Changing a nanobody against an HNH motif protein from Corynebacterium variabile

The surface this nanobody covers is a patch of strands and adjoining loops, with both hydrophobic and acidic side chains. It lies in the C-terminal part of the target, an HNH endonuclease signature motif containing protein from Corynebacterium variabile.

Target sequence: SVADLVRCLPDWETVLGDESEAYRFPTMQRAAMEGRDGHCRFPGCDIPADRCEHDHIVNSWHTSPDSDGPTSVANGMCLCRLHHALKTAGLWSAETVDAGVTVIWTGPAGVIAVTEADGPLSPARAGPDI

Starting nanobody: QVQLQESGGGLVQSGGSLRLSCAASRNISDMVWMGWYRQAPGNQRELVASILSSGRTRYVDSVKGRFTISRDIAENTVYLQMNSLNPEDTAVYYCKGVFVEEGRLRHYWGKGTQVTVSS

Backbone model:
Amino acid sequence: SVADLVRCLPDWETVLGDESEAYRFPTMQRAAMEGRDGHCRFPGCDIPADRCEHDHIVNSWHTSPDSDGPTSVANGMCLCRLHHALKTAGLWSAETVDAGVTVIWTGPAGVIAVTEADGPLSPARAGPDI
Amino acid sequence: QVQLQESGGGLVQSGGSLRLSCAASRNISDMVWMGWYRQAPGNQRELVASILSSGRTRYVDSVKGRFTISRDIAENTVYLQMNSLNPEDTAVYYCKGVFVEEGRLRHYWGKGTQVTVSS
């Protein structure tokens, strides 16, 4: 599977920890996020990660001058176009406490929802095999 | 505002057990997420176990099967049971909580408790 091939890549731990100065995520970071996330990280969405956009969880200084969210797998997540737009518009906001494995969403009227990464490379998937 | 206070740290022999407690000054039913982190000298603080408001728990591979995170809502306390300890578990352990306050998420850290595992 793709997840198996990605796990065999050299320097995988380096990719997970890398930060880029650029706004756009490099190809290996995008692959790592897709493998971790499996699908759009918005609660209840199942758009496959390889069809998602790659978004900063904490906004980058490139888009929010008072924010310094790094371009890294730990601060990135997969969002479909719709849910990415809702986050960009400020209707929903997202935080992580564990490098993207858990994302806590805050929505209108203070609604809170939590998602865990469900992809084959996610640490939250504790199974022995993929 | 929430205060988190860790306790239960100390010196223990390799193979031993400790139970850490993180007492919250506020009802933990408002907790969205709580986690235990550890930091050895010269290293970055790392998450080792977490618990969601649903009760769902997660562990890093190095502690799976040895550590158990749990909570007691009546005592406003989250626990970390640490079994089969080895010297590599030596670190300052911190609890972190994320709570809902007036429709916003607020993050709180405890001050830490030392765990030392001797061979």

Every structure and every effect on binding here is computed, not measured. Residues are numbered sequentially along each chain, without an antibody numbering scheme. All changes are in the binder, and each mutant is made from and compared with the baseline, the best design so far.

How would you describe the impact on binding of S to G at position 53 together with Y to F at position 59? Positive, the prediction says. Neither CDR2 residue touches the target consistently beforehand. Afterward G53 still makes no steady contact, and F59, a tyrosine ring minus its hydroxyl, only grazes target D129. These contacts do not explain the gain, and neither change can be credited alone. Both enter the baseline.

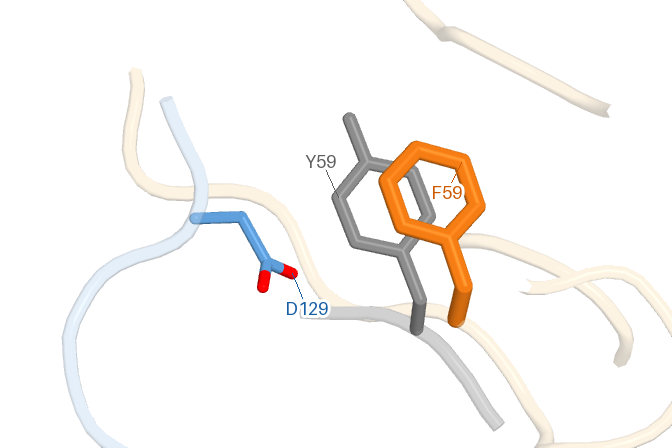
Y to F at position 59 is shown near target D129, with the old side chain gray, the new one orange and target residues blue. Only one of the repeated predictions is pictured each time, with dashes for its possible hydrogen bonds; the text counts only contacts that most of the models share.

How is binding affected by R to D at position 56? Negatively, in the model. The binder's R56, in CDR2, forms a salt bridge with target E116, whereas aspartate finds no lasting partner. The likely cost is that a favorable charge pair gives way to a short acidic side chain near another acid. R56 stays.

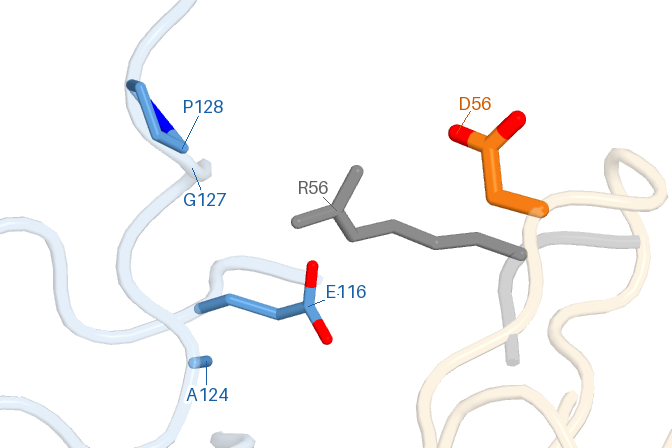
R to D at position 56 is shown with target E116, A124, G127 and P128.

Does L to V at position 52 make this a better or a worse binder? A better one, by prediction. In CDR2, L52 packs against target E116, while the smaller valine only brushes target T102, V114 and E116. The binder shifts: its V32 gains packing with target I112 and its W33 with D98 and T102, although its L105 leaves I112. Less bulk here may let CDR1 settle more closely against the target. V52 joins the baseline.

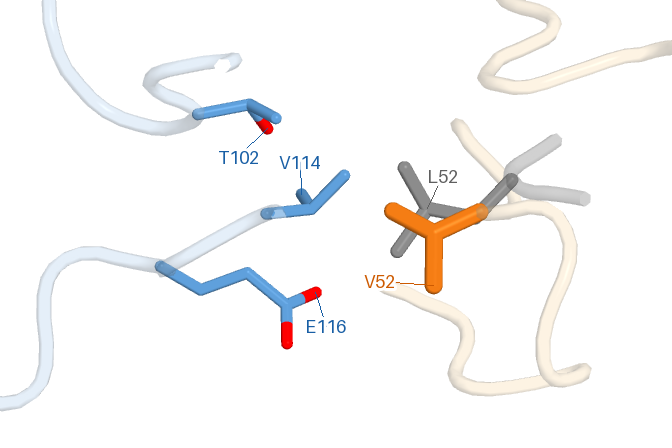
L to V at position 52 is shown with target T102, V114 and E116.

With L to P at position 105 and H to I at position 107, is predicted binding increased, decreased or unchanged? Decreased, and greatly. In the baseline's CDR3, L105 rests on target E95 and I104, and H107 hydrogen-bonds to E95. The mutant cannot be placed on the target with confidence. Proline restricts the backbone and isoleucine's side chain cannot hydrogen-bond, so either could be responsible. Neither is kept.

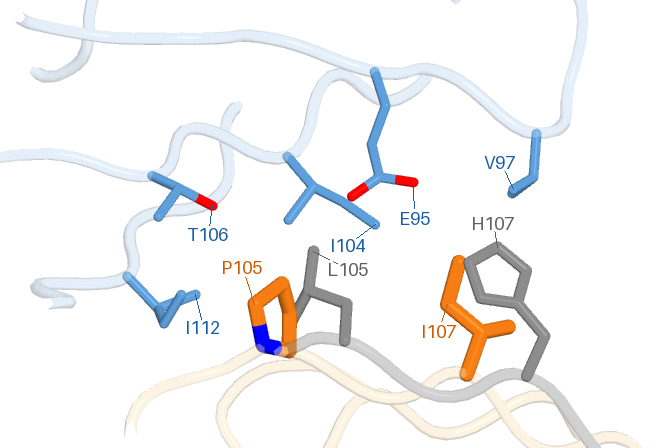
L to P at position 105 and H to I at position 107 are shown with target E95, V97, I104, T106 and I112.

Is the mutant with F to Y at position 59 and L to V at position 105 predicted to be the better binder? No, it is predicted to be far worse. In the current baseline, F59 makes a backbone-to-backbone hydrogen bond with target R125 and lies against G127; Y59 holds neither contact. V105 keeps target E95 but loses I104. The binder moves, and its W33 and L47 both come away from target D98. This pair alone cannot show which change does the damage, and the baseline stands.

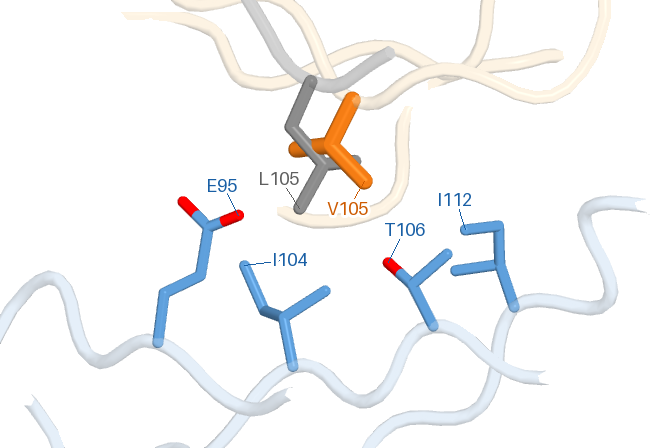
L to V at position 105 is shown with target E95, I104, T106 and I112.

How would you describe the impact of F to Y at position 59 on its own? Negligible, according to the model. Tyrosine preserves the backbone bond to target R125 and the packing on G127, though binder I51, G55 and T57 lose contacts with target P128 or I130. Either ring seems acceptable, which casts suspicion on V105 in the previous mutant. It also hints that G53 mattered in the first mutant, although the background has since changed. F59 stays.

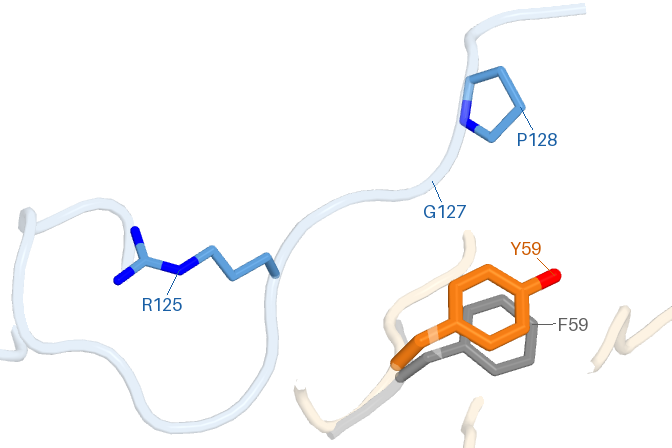
F to Y at position 59 is shown with target R125, G127 and P128.

How is binding affected by R to E at position 58? Very negatively, the prediction says. The binder's R58 is a hub of CDR2. It lies along target E116, A124 and R125, forms salt bridges with E116 and D118, and hydrogen-bonds to the backbone of A117 and A124. With glutamate, no reliable bound arrangement emerges. A negative side chain would probably be repelled by those acids and could not replace arginine as a hydrogen-bond donor. R58 is retained.

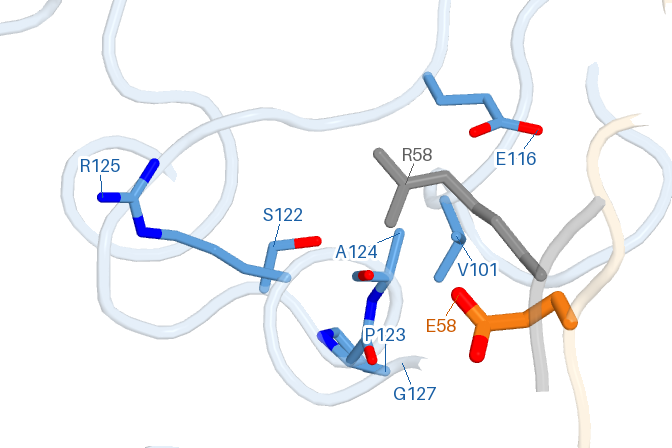
R to E at position 58 is shown with target residues including E116, A124 and R125.

Does G to Y at position 55 make a better or a worse binder? A much worse one, as modelled. In CDR2, G55 makes a backbone-to-backbone hydrogen bond with I130, the target's last residue. Tyrosine has no steady contact, and the binder shifts, parting its I51 from I130 and its T57 from target G127. A large ring may crowd the target's tail, or the loop may need a backbone shape that favors glycine. The change is dropped.

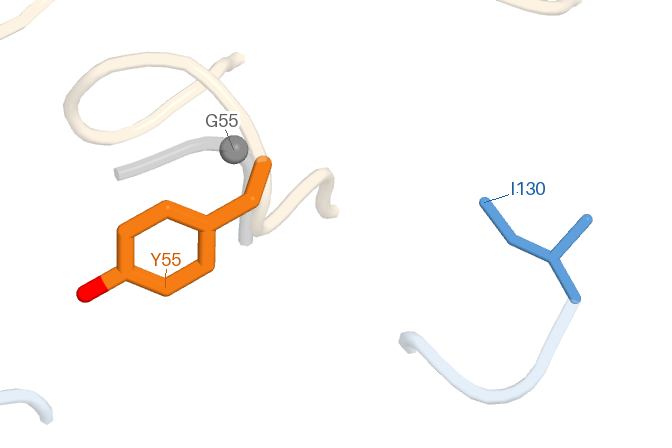
G to Y at position 55 is shown with target I130.

With G to E at position 55, is computed binding increased, decreased or unchanged? Decreased, by a wide margin. Glutamate also loses the bond to target I130, the binder again moves, and its I51 and T57 again let go of the tail. Since an aromatic and an acidic residue have such similar effects, the likely problem is giving up glycine's small size or backbone freedom. G55 stays.

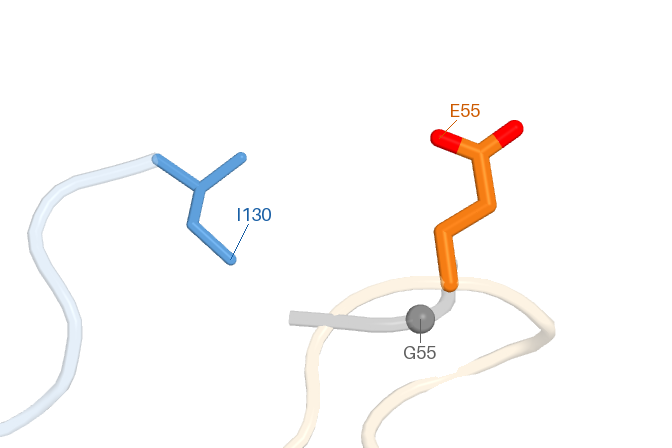
G to E at position 55 is shown with target I130.

Is the mutant with R to H at position 58 predicted to be the better binder? No, far worse is the prediction. Histidine packs against target V101, P123 and A124, but makes none of arginine's salt bridges or hydrogen bonds. Binder I51 and G55 also lose target I130. Histidine is shorter and mostly uncharged, so avoiding a negative charge is apparently not enough: the site seems to need arginine's reach and positive tip. The baseline holds.

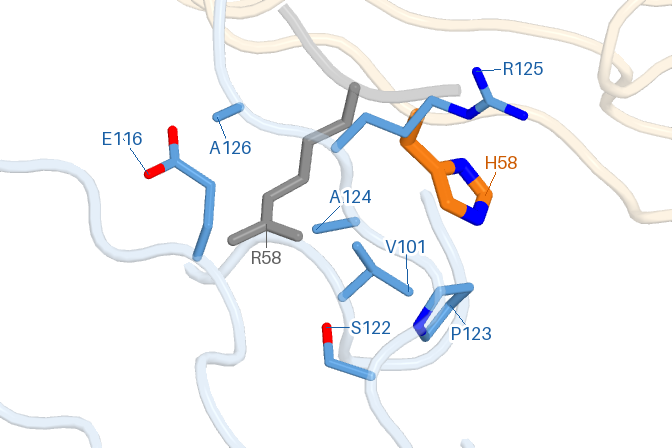
R to H at position 58 is shown with target residues including V101, E116, P123 and A124.

How would you describe the impact of G to A at position 55 together with L to I at position 105? Strongly negative, by prediction. A55 loses glycine's bond to target I130, while I105 keeps target E95 and I104 and adds I112. The binder shifts, and its framework residue Y37 loses a hydrogen bond to the backbone of target V97. The result fits a need for glycine at 55, but isoleucine's different branching could also contribute. Neither change is carried forward.

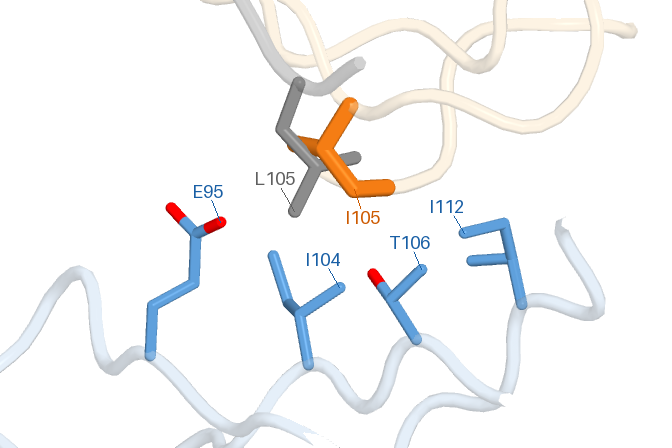
L to I at position 105 is shown with target E95, I104, T106 and I112.

How is binding affected by L to V at position 105 alone? Very negatively, in the model. Valine still meets target E95 but trades I104 for I112. As the binder moves, its V32 loses both of those isoleucines and its W33 loses target D98. Leucine's extra length may be what seats this side of the interface. This change is enough to account for the earlier loss when it came with Y59, and L105 stays.

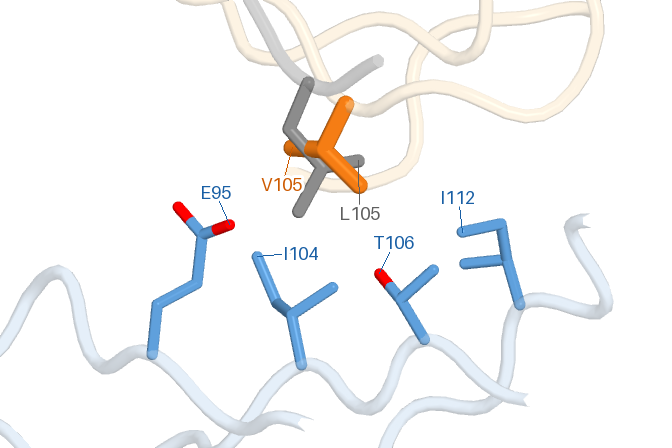
L to V at position 105, as a single change, is shown with target E95, I104, T106 and I112.

Does F to T at position 59 make a better or a worse binder? A worse one, as computed. Threonine keeps neither the backbone bond to target R125 nor the packing on G127, and binder I51 and G55 lose target I130. Since tyrosine alone is tolerated, an aromatic ring probably helps hold the two backbones together. F59 remains.

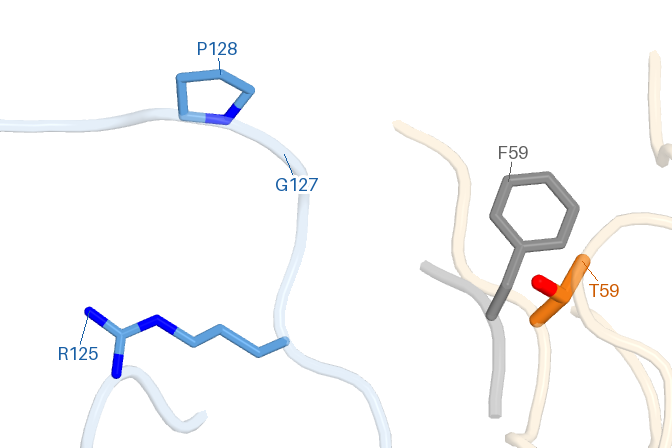
F to T at position 59 is shown with target R125, G127 and P128.

With V to L at position 98, is predicted binding increased, decreased or unchanged? Sharply decreased. The binder's V98, in CDR3, only lightly touches target V97 and I104, yet with leucine the model finds no dependable placement. Such light contacts do not explain so large a loss; the longer side chain may crowd the interface or disturb the loop. V98 is kept.

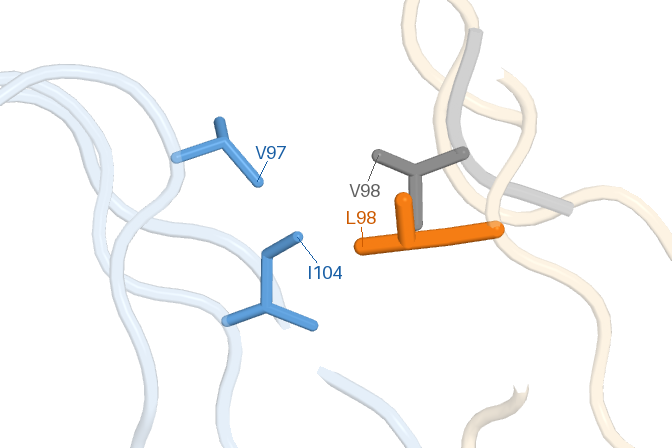
V to L at binder position 98 is shown with target V97 and I104.

Is the mutant with W to Y at position 33 predicted to be the better binder? Yes, it is predicted to be better. In CDR1, W33 packs against target V97, D98 and T102. Tyrosine keeps the packing on V97 and T102 and hydrogen-bonds to D98, so its hydroxyl probably suits that acid better than the broad tryptophan ring does. Binder L47 gains target V101, and binder K96 bonds to the backbone of V97. R58 gains target A126 but gives up its salt bridge with E116. Y33 enters the baseline.

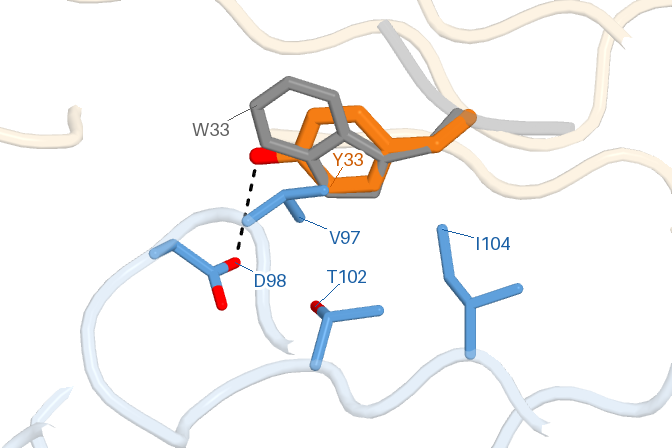
W to Y at position 33 is shown with target V97, D98, T102 and I104.

This mutant is the best design overall, carrying Y33, V52, G53 and F59. It is predicted to bind far better than the starting nanobody, and its interface is modelled with confidence.

Final nanobody: QVQLQESGGGLVQSGGSLRLSCAASRNISDMVYMGWYRQAPGNQRELVASIVGSGRTRFVDSVKGRFTISRDIAENTVYLQMNSLNPEDTAVYYCKGVFVEEGRLRHYWGKGTQVTVSS

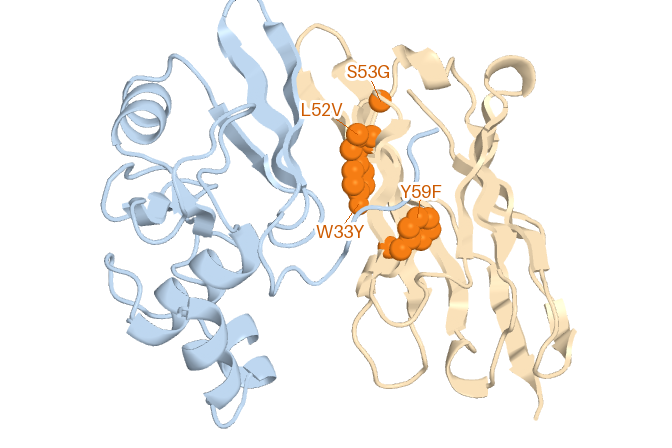
The final complex is shown with the target pale blue, the binder pale orange and the side chains that differ from the start as orange spheres.

What does this target want from a binder? On its strands, the predictions favor hydrophobic side chains of closely matched size. Binder V32, V98, V100 and L105 cover target I104 and I112, with H107 bonding to E95 alongside, and the compact V52 rests on target V114. At the loop holding target V97 and D98, they favor tyrosine at binder position 33, which can both pack and donate a hydrogen bond.

Target E116 and D118 call for long, positive side chains, supplied by binder R56 and R58. The target's tail, from R125 to I130, is held largely through backbone hydrogen bonds, and here the predictions favor glycine at binder position 55 and an aromatic ring at 59. The binder changes to avoid are an acid at 56 or 58, histidine at 58, added bulk at 55, threonine at 59, leucine at 98 and valine at 105.